Engineer: What surface of the target does the binder cover?

Analyst: A helix and the neighboring strand and loop of the preprotein translocase subunit TatC from Thiomicrospira, a hydrophobic patch edged with charges. The structures and outcomes here all come from a structural model, so they are plausible but unverified predictions.

Engineer: The target sequence is: MHKVNLIGLKCPMPLIKFKKFLAENPDLLDLEVHVDDPGAIKDFPVFCKRLGFSFEVAAIEPHIIIKINK

The starting nanobody, numbered sequentially along its chain, is: QVQLVESGGGLAQAGGSLRLSCAASGRTFSIDVMAWFRQPPGKEREFVAAGFSGSGATYYADSVKGRFTISRDNAKNTVYLQMNSLKPEDTAVYYCAAQRRFRGVRAGYYEYWGQGTQVTVSS

Here is the predicted structure of the unmutated complex.
Amino acid sequence: MHKVNLIGLKCPMPLIKFKKFLAENPDLLDLEVHVDDPGAIKDFPVFCKRLGFSFEVAAIEPHIIIKINK
Amino acid sequence: QVQLVESGGGLAQAGGSLRLSCAASGRTFSIDVMAWFRQPPGKEREFVAAGFSGSGATYYADSVKGRFTISRDNAKNTVYLQMNSLKPEDTAVYYCAAQRRFRGVRAGYYEYWGQGTQVTVSS
Repeated sequence: MHKVNLIGLKCPMPLIKFKKFLAENPDLLDLEVHVDDPGAIKDFPVFCKRLGFSFEVAAIEPHIIIKINK
Repeated sequence: QVQLVESGGGLAQAGGSLRLSCAASGRTFSIDVMAWFRQPPGKEREFVAAGFSGSGATYYADSVKGRFTISRDNAKNTVYLQMNSLKPEDTAVYYCAAQRRFRGVRAGYYEYWGQGTQVTVSS
């Protein structure tokens, strides 16, 4: 499980940075996204569904944690 | 305006099941999240489960995870809470709540509330 720290970023930057991270790390399959922008609760699951990734919302407080499996 | 009406509460035995419904009416198109809260006797209202629009993502309080399932029927604008493996500590008034723009799970973030439905679980 590789942690991706996106805390402090606001829409649209969390997903932009995450997409760049994925492109730079194609071999990482299990990711844990940490983000505090509330919009991520909708943005990341929608992105995952479009790409066929599975996901779980693991936490909401104190910040959002989404576990993603490519 | 959004109006929320809960139903399906009642008496259950420990280990039993109940299904709660929350019918939403009015300007429901831009609601980010619908959630269930509960207020046990003599305690503060607590978060139970949330369902998010779009992706269908869900989130559960640890105390109910694996036992309760939130689901949604978009055609009926209705959210359900399937409660399995009920325990006496699940006894509470259950409230349906909604946020137009998601800000978090704390009760103070929710703009719309139902009147509640009583769930009583006996041993």

The first round changes the binder's serine 55 to asparagine and glycine 104 to serine. Ser55, in CDR2, rests on target Pro45 and hydrogen-bonds through its backbone to Lys49. Gly104, in CDR3, has no lasting contact. What happens?

Analyst: The pair is predicted to bind more weakly, so the starting design remains the reference, our best so far. Asn55 keeps the old contacts and adds a hydrogen bond to the backbone of target Ile41, while Ser104 bonds to Glu61. These gains don't explain the decline.

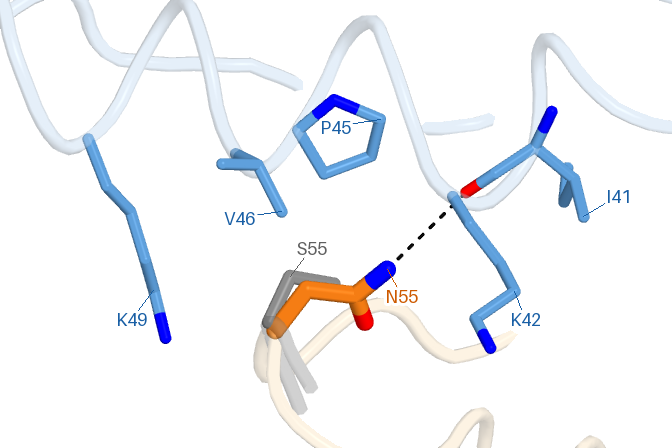
Serine 55 to asparagine near target Ile41, Pro45 and Lys49, with the old side chain gray, the new one orange and target residues blue. Each close-up shows one of several predicted models, with close polar atoms joined by dashes; a bond that most other predictions lack is treated as absent in the text.

Engineer: What about phenylalanine 29 to serine in CDR1, with glycine 56 to proline in CDR2? Neither old residue steadily touches the target.

Analyst: This is computed to be favorable, and both changes enter the reference. Ser29 makes no steady contact, but Pro56 nestles against target Pro45, Val46, Lys49 and Phe55. Binder Ser55 shifts from Pro45 and Lys49 to Lys42. Proline plausibly fills a hydrophobic spot and stiffens the loop, though its effect isn't isolated.

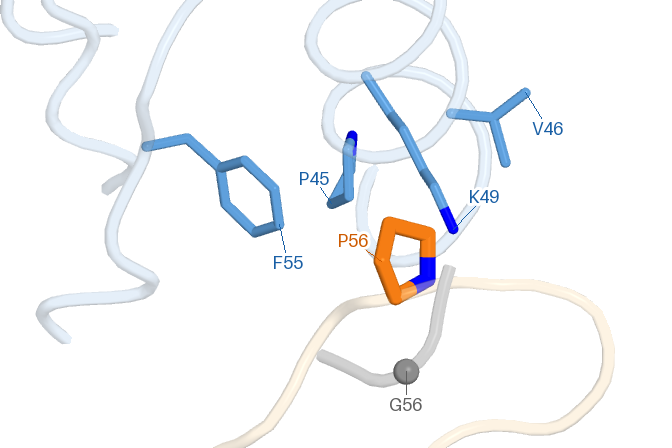
Glycine 56 to proline beside target Pro45, Val46, Lys49 and Phe55.

Engineer: Next come serine 55 to arginine and, in CDR3, arginine 106 to leucine. Ser55 now touches target Lys42 and bonds to the Ile41 backbone; Arg106 forms a salt bridge with Glu61.

Analyst: They are predicted to be very damaging, and the model cannot place the binder reliably. Arginine may crowd the helix and repel Lys42, while leucine cannot form the salt bridge. Either could be responsible.

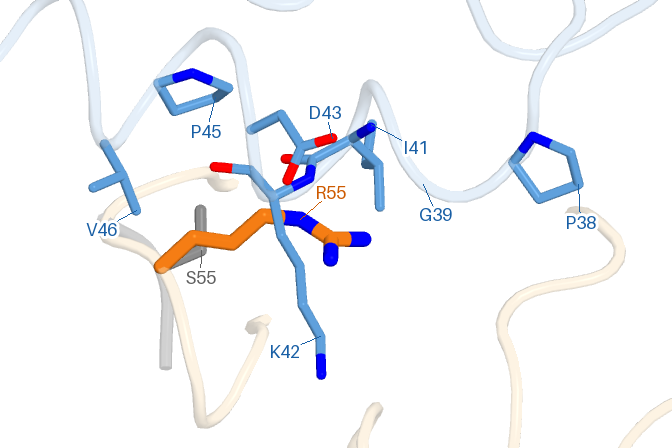
Serine 55 to arginine, overlaid on the earlier pose near target Ile41, Lys42 and Pro45.

Engineer: And tyrosine 59 to phenylalanine? This CDR2 residue lies against target Val57, Ala59 and Ile60.

Analyst: It is predicted to be tolerated, with about the same standing, so the reference keeps tyrosine. Phe59 touches the same residues, suggesting that the hydroxyl adds little.

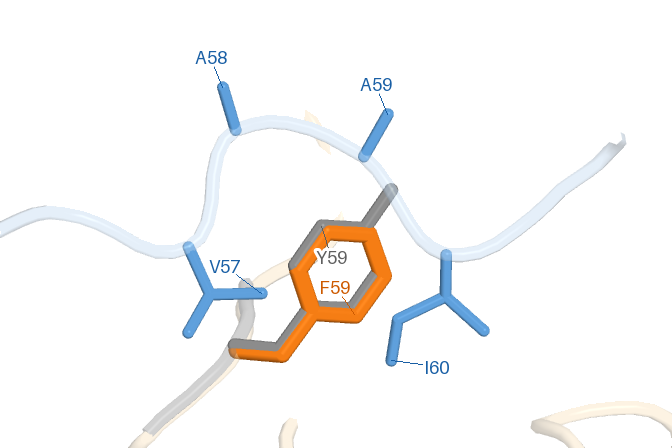
Tyrosine 59 to phenylalanine beside target Val57, Ala59 and Ile60.

Engineer: Suppose we change proline 56 to glutamate and valine 105 to glutamate. Pro56 sits on the helix and target Phe55; Val105, in CDR3, touches Ile60.

Analyst: That is expected to hurt badly. Glu56 forms a salt bridge with target Lys49 but gives up proline's packing. Glu105 touches Ile60 and Glu61, bonding to the latter through its backbone, while binder Arg106 packs less against Glu61. Lost hydrophobic contact and adjacent negative charges could both contribute.

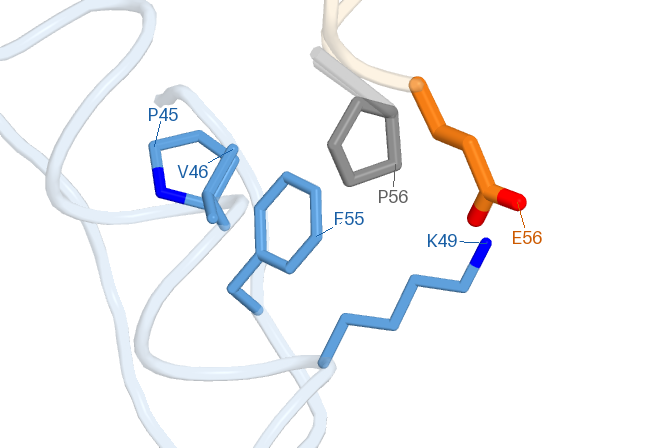
Proline 56 to glutamate near target Pro45, Val46, Lys49 and Phe55.

Engineer: How does tyrosine 59 to glycine fare, removing the ring from target Val57, Ala59 and Ile60?

Analyst: It is predicted to bind much more weakly. Gly59 only grazes Ile60. Despite some new contacts nearby, binder Phe102 leaves Ile60, and framework Lys65 loses its salt bridge to target Glu56. The ring seems to brace this side of the interface.

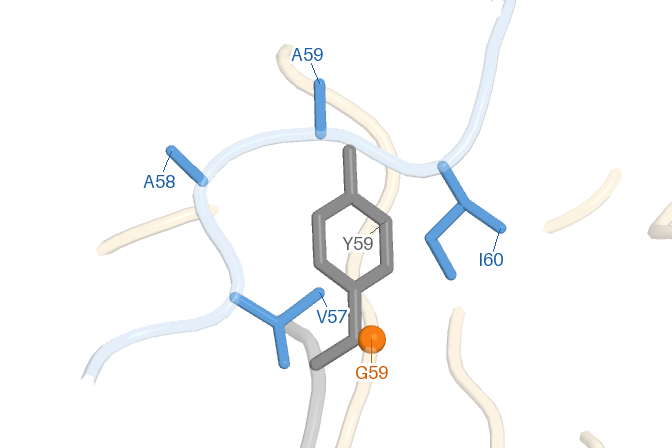
Tyrosine 59 to glycine beside target Val57, Ala59 and Ile60.

Engineer: Now take serine 53 to tryptophan with proline 56 to glycine. The backbone of Ser53, in CDR2, bonds to target Lys42, and Pro56 covers Pro45, Val46, Lys49 and Phe55.

Analyst: The result is inferior by the score. Trp53 finds no steady partner, Gly56 merely brushes Lys49, and binder Asp32 loses its salt bridge to Lys42. Missing proline packing is a likely cause, but tryptophan may share the blame.

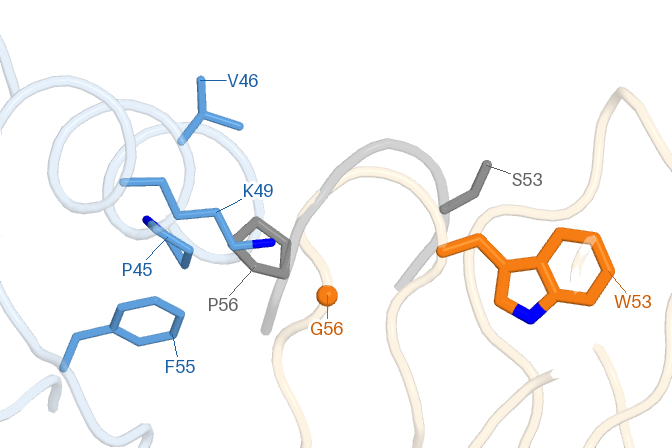
Proline 56 to glycine, made with serine 53 to tryptophan, near target Pro45, Val46, Lys49 and Phe55.

Engineer: What does tyrosine 59 to leucine do where the ring meets target Val57, Ala59 and Ile60?

Analyst: It is computed to be strongly unfavorable. Leu59 reaches Val57 and Ile60 but not Ala59, and binder Arg106 loses its hold on Glu61. Hydrophobicity alone appears insufficient; a flat ring probably fits the strand better.

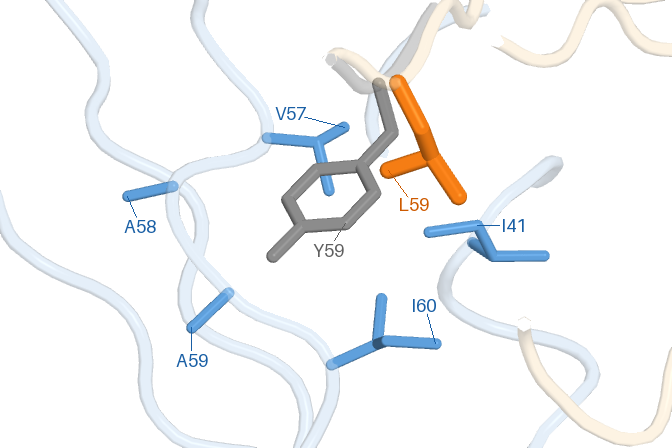
Tyrosine 59 to leucine among target Ile41, Val57, Ala59 and Ile60.

Engineer: Consider serine 53 to valine and phenylalanine 102 to arginine. Ser53 has its backbone bond to target Lys42, while Phe102, in CDR3, contacts Pro38, Ile41 and Ile60.

Analyst: Together they are predicted to be severely damaging, with no dependable binding arrangement. A charge in that hydrophobic site is probably costly, although valine's part is unknown.

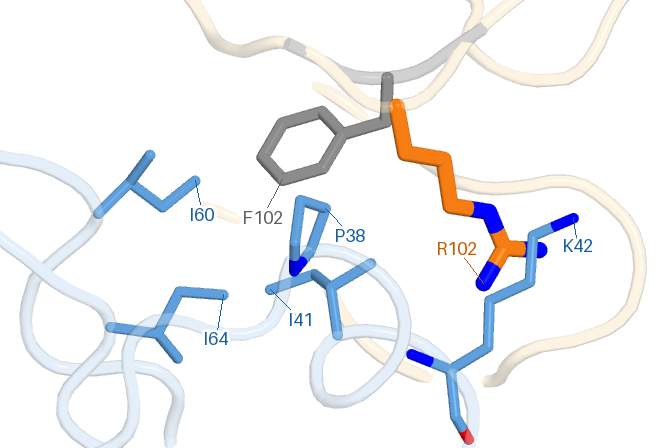
Phenylalanine 102 to arginine, overlaid on the earlier pose near target Pro38, Ile41 and Ile60.

Engineer: What of tyrosine 110 to phenylalanine, at a CDR3 position with no regular target contact?

Analyst: It is predicted to bind more tightly and joins the reference. Phe110 also stays off the target. Elsewhere, binder Phe52 gains contact with Ile60 and Ala57 with Ile41, while Ser53 loses its bond to Lys42. Any benefit is presumably indirect, perhaps through loop positioning.

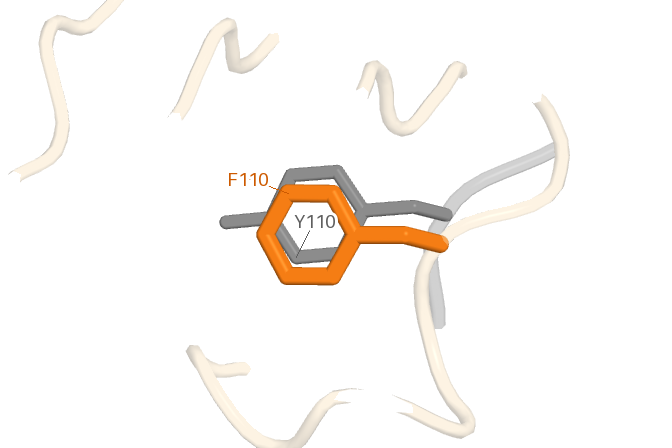
Tyrosine 110 to phenylalanine, with no target residue close enough to draw.

Engineer: Then we have tyrosine 59 to lysine and arginine 106 to lysine. Tyr59 covers target Val57, Ala59 and Ile60, and Arg106 pairs with Glu61.

Analyst: This variant is far inferior by the score. Lys59 retains those neighbors but brings a charge onto a nonpolar patch. Lys106 hardly reaches Glu61, suggesting that positive charge alone cannot replace arginine's longer, forked side chain. The two effects can't be separated.

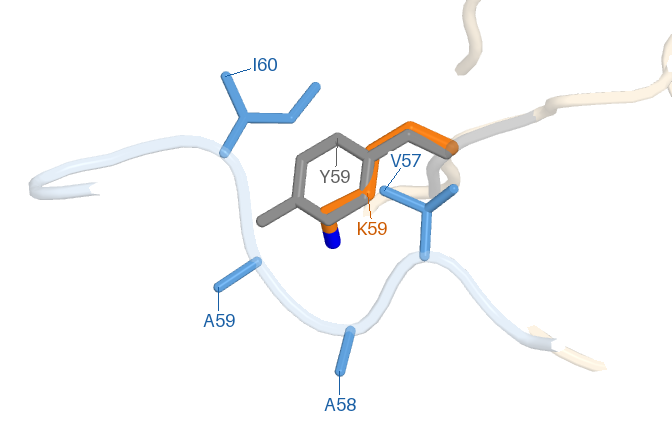
Tyrosine 59 to lysine beside target Val57, Ala59 and Ile60.

Engineer: How do serine 53 to tryptophan and proline 56 to glycine fare with Phe110 present? Ser53 now only skims target Lys42, while Pro56 keeps its usual partners.

Analyst: They are expected to hurt greatly. Again Trp53 has no steady contact and Gly56 scarcely meets Lys49. Since Ser53 has little contact to lose, this points toward proline, without excluding a cost from tryptophan's bulk.

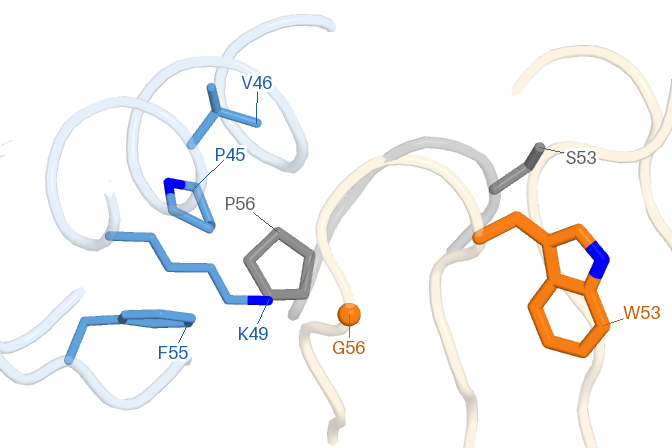
Proline 56 to glycine, paired with serine 53 to tryptophan, beside target Pro45, Val46, Lys49 and Phe55.

Engineer: And tyrosine 59 to isoleucine with phenylalanine 102 to tyrosine? Both old rings touch target Ile60, with Tyr59 also on Val57 and Ala59, and Phe102 on Pro38 and Ile41.

Analyst: The pair is predicted to bind far more weakly. Ile59 touches Ile41 and Ile60 but leaves the strand, and Tyr102 retains only Ile41. The branched side chain and the added hydroxyl may each disturb the hydrophobic fit.

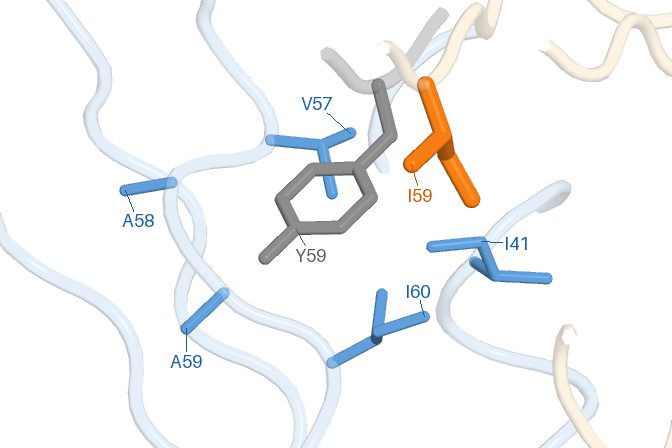
Tyrosine 59 to isoleucine near target Ile41, Val57, Ala59 and Ile60.

Engineer: What follows from proline 56 to tyrosine and tyrosine 59 to methionine? The old residues lie on the target's helix and strand, respectively.

Analyst: That combination is computed to be highly unfavorable, and the binder's placement becomes uncertain. Tyrosine may be too large for proline's site, and methionine lacks the ring that appears to suit the strand.

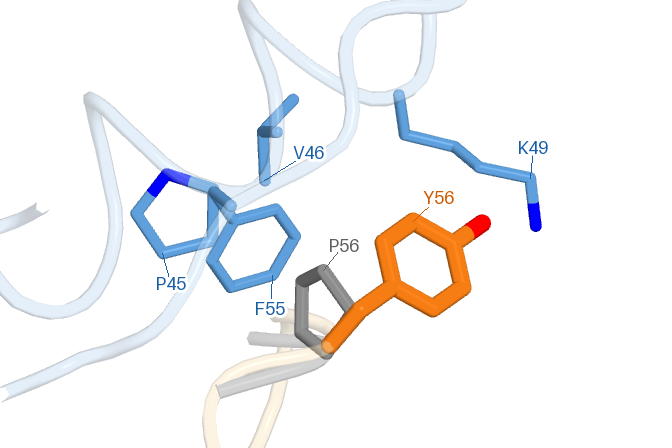
Proline 56 to tyrosine near target Pro45, Val46, Lys49 and Phe55.

Engineer: How about valine 105 to proline, where valine leans on target Ile60?

Analyst: It is expected to hurt. Pro105 touches Ile60 and Glu61, and binder Phe102 reaches Ile64, but Arg106 stops packing against Glu61. Glutamate at 105 comes with the same shift, so valine may help position its neighbor.

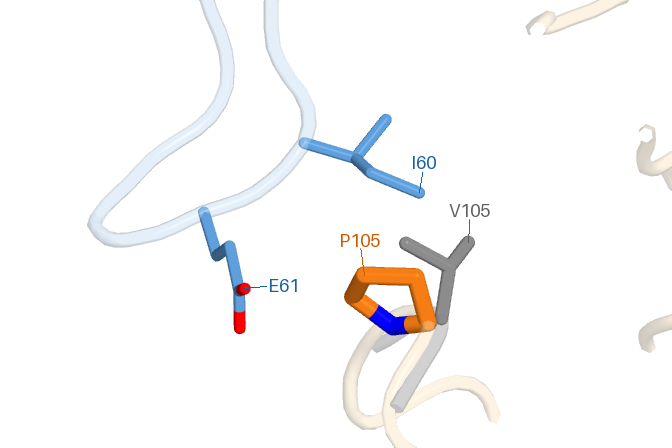
Valine 105 to proline beside target Ile60 and Glu61.

Engineer: Take aspartate 32 to glutamate with tyrosine 59 to phenylalanine. Asp32, in CDR1, has no steady contact in this reference; Tyr59 still covers target Val57, Ala59 and Ile60.

Analyst: The pair is predicted to be advantageous and becomes the reference. Glu32 has no stable partner, Phe59 keeps tyrosine's contacts, and binder Phe52 leaves Ile60. The contacts don't explain the gain. Phe59 alone is neutral in an earlier background, which hints at Glu32 without establishing its role.

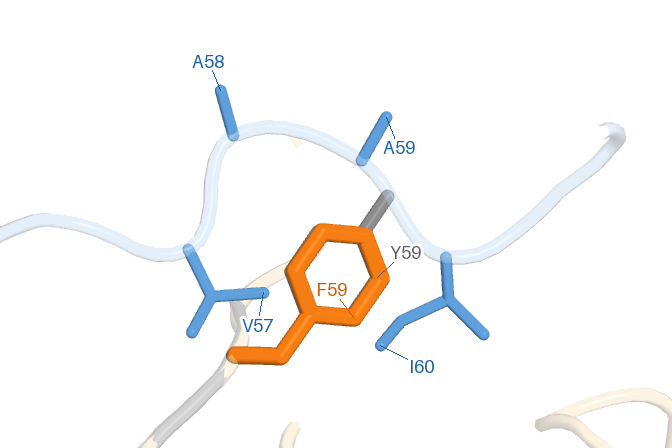
Tyrosine 59 to phenylalanine against target Val57, Ala59 and Ile60.

Engineer: Which design is best overall?

Analyst: This last one, carrying Ser29, Glu32, Pro56, Phe59 and Phe110. It is far superior to the start by the score, and its interface is predicted with confidence.

Its sequence is: QVQLVESGGGLAQAGGSLRLSCAASGRTSSIEVMAWFRQPPGKEREFVAAGFSGSPATFYADSVKGRFTISRDNAKNTVYLQMNSLKPEDTAVYYCAAQRRFRGVRAGYFEYWGQGTQVTVSS

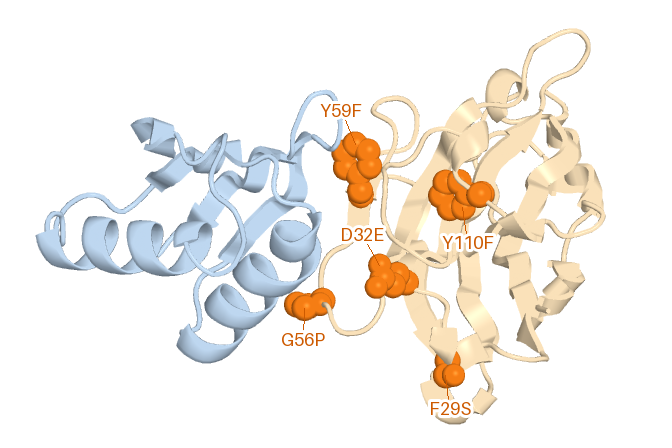
The final complex, with the target pale blue, the binder pale orange and side chains differing from the start as orange spheres.

Engineer: So what does this target want from a binder?

Analyst: The predictions favor compact packing on the helix: proline at binder position 56 against target Pro45, Val46, Lys49 and Phe55, supported by Phe52, Ser55 and Ala57 around Ile41. They favor an aromatic ring at 59 over target Val57, Ala59 and Ile60, and phenylalanine at 102 against Pro38, Ile41 and Ile60. At the edges, binder Val105 and Arg106 hold target Ile60 and Glu61, while Lys65 pairs with Glu56.

They argue against losing the ring at 59 or putting proline at 105. Less certainly, since those changes come in pairs, they disfavor replacing Pro56 or Arg106, enlarging Ser53 or Ser55, and placing charges on the hydrophobic patch. Extra polar contacts don't guarantee a predicted gain, while a change away from the interface, like Phe110, can bring one.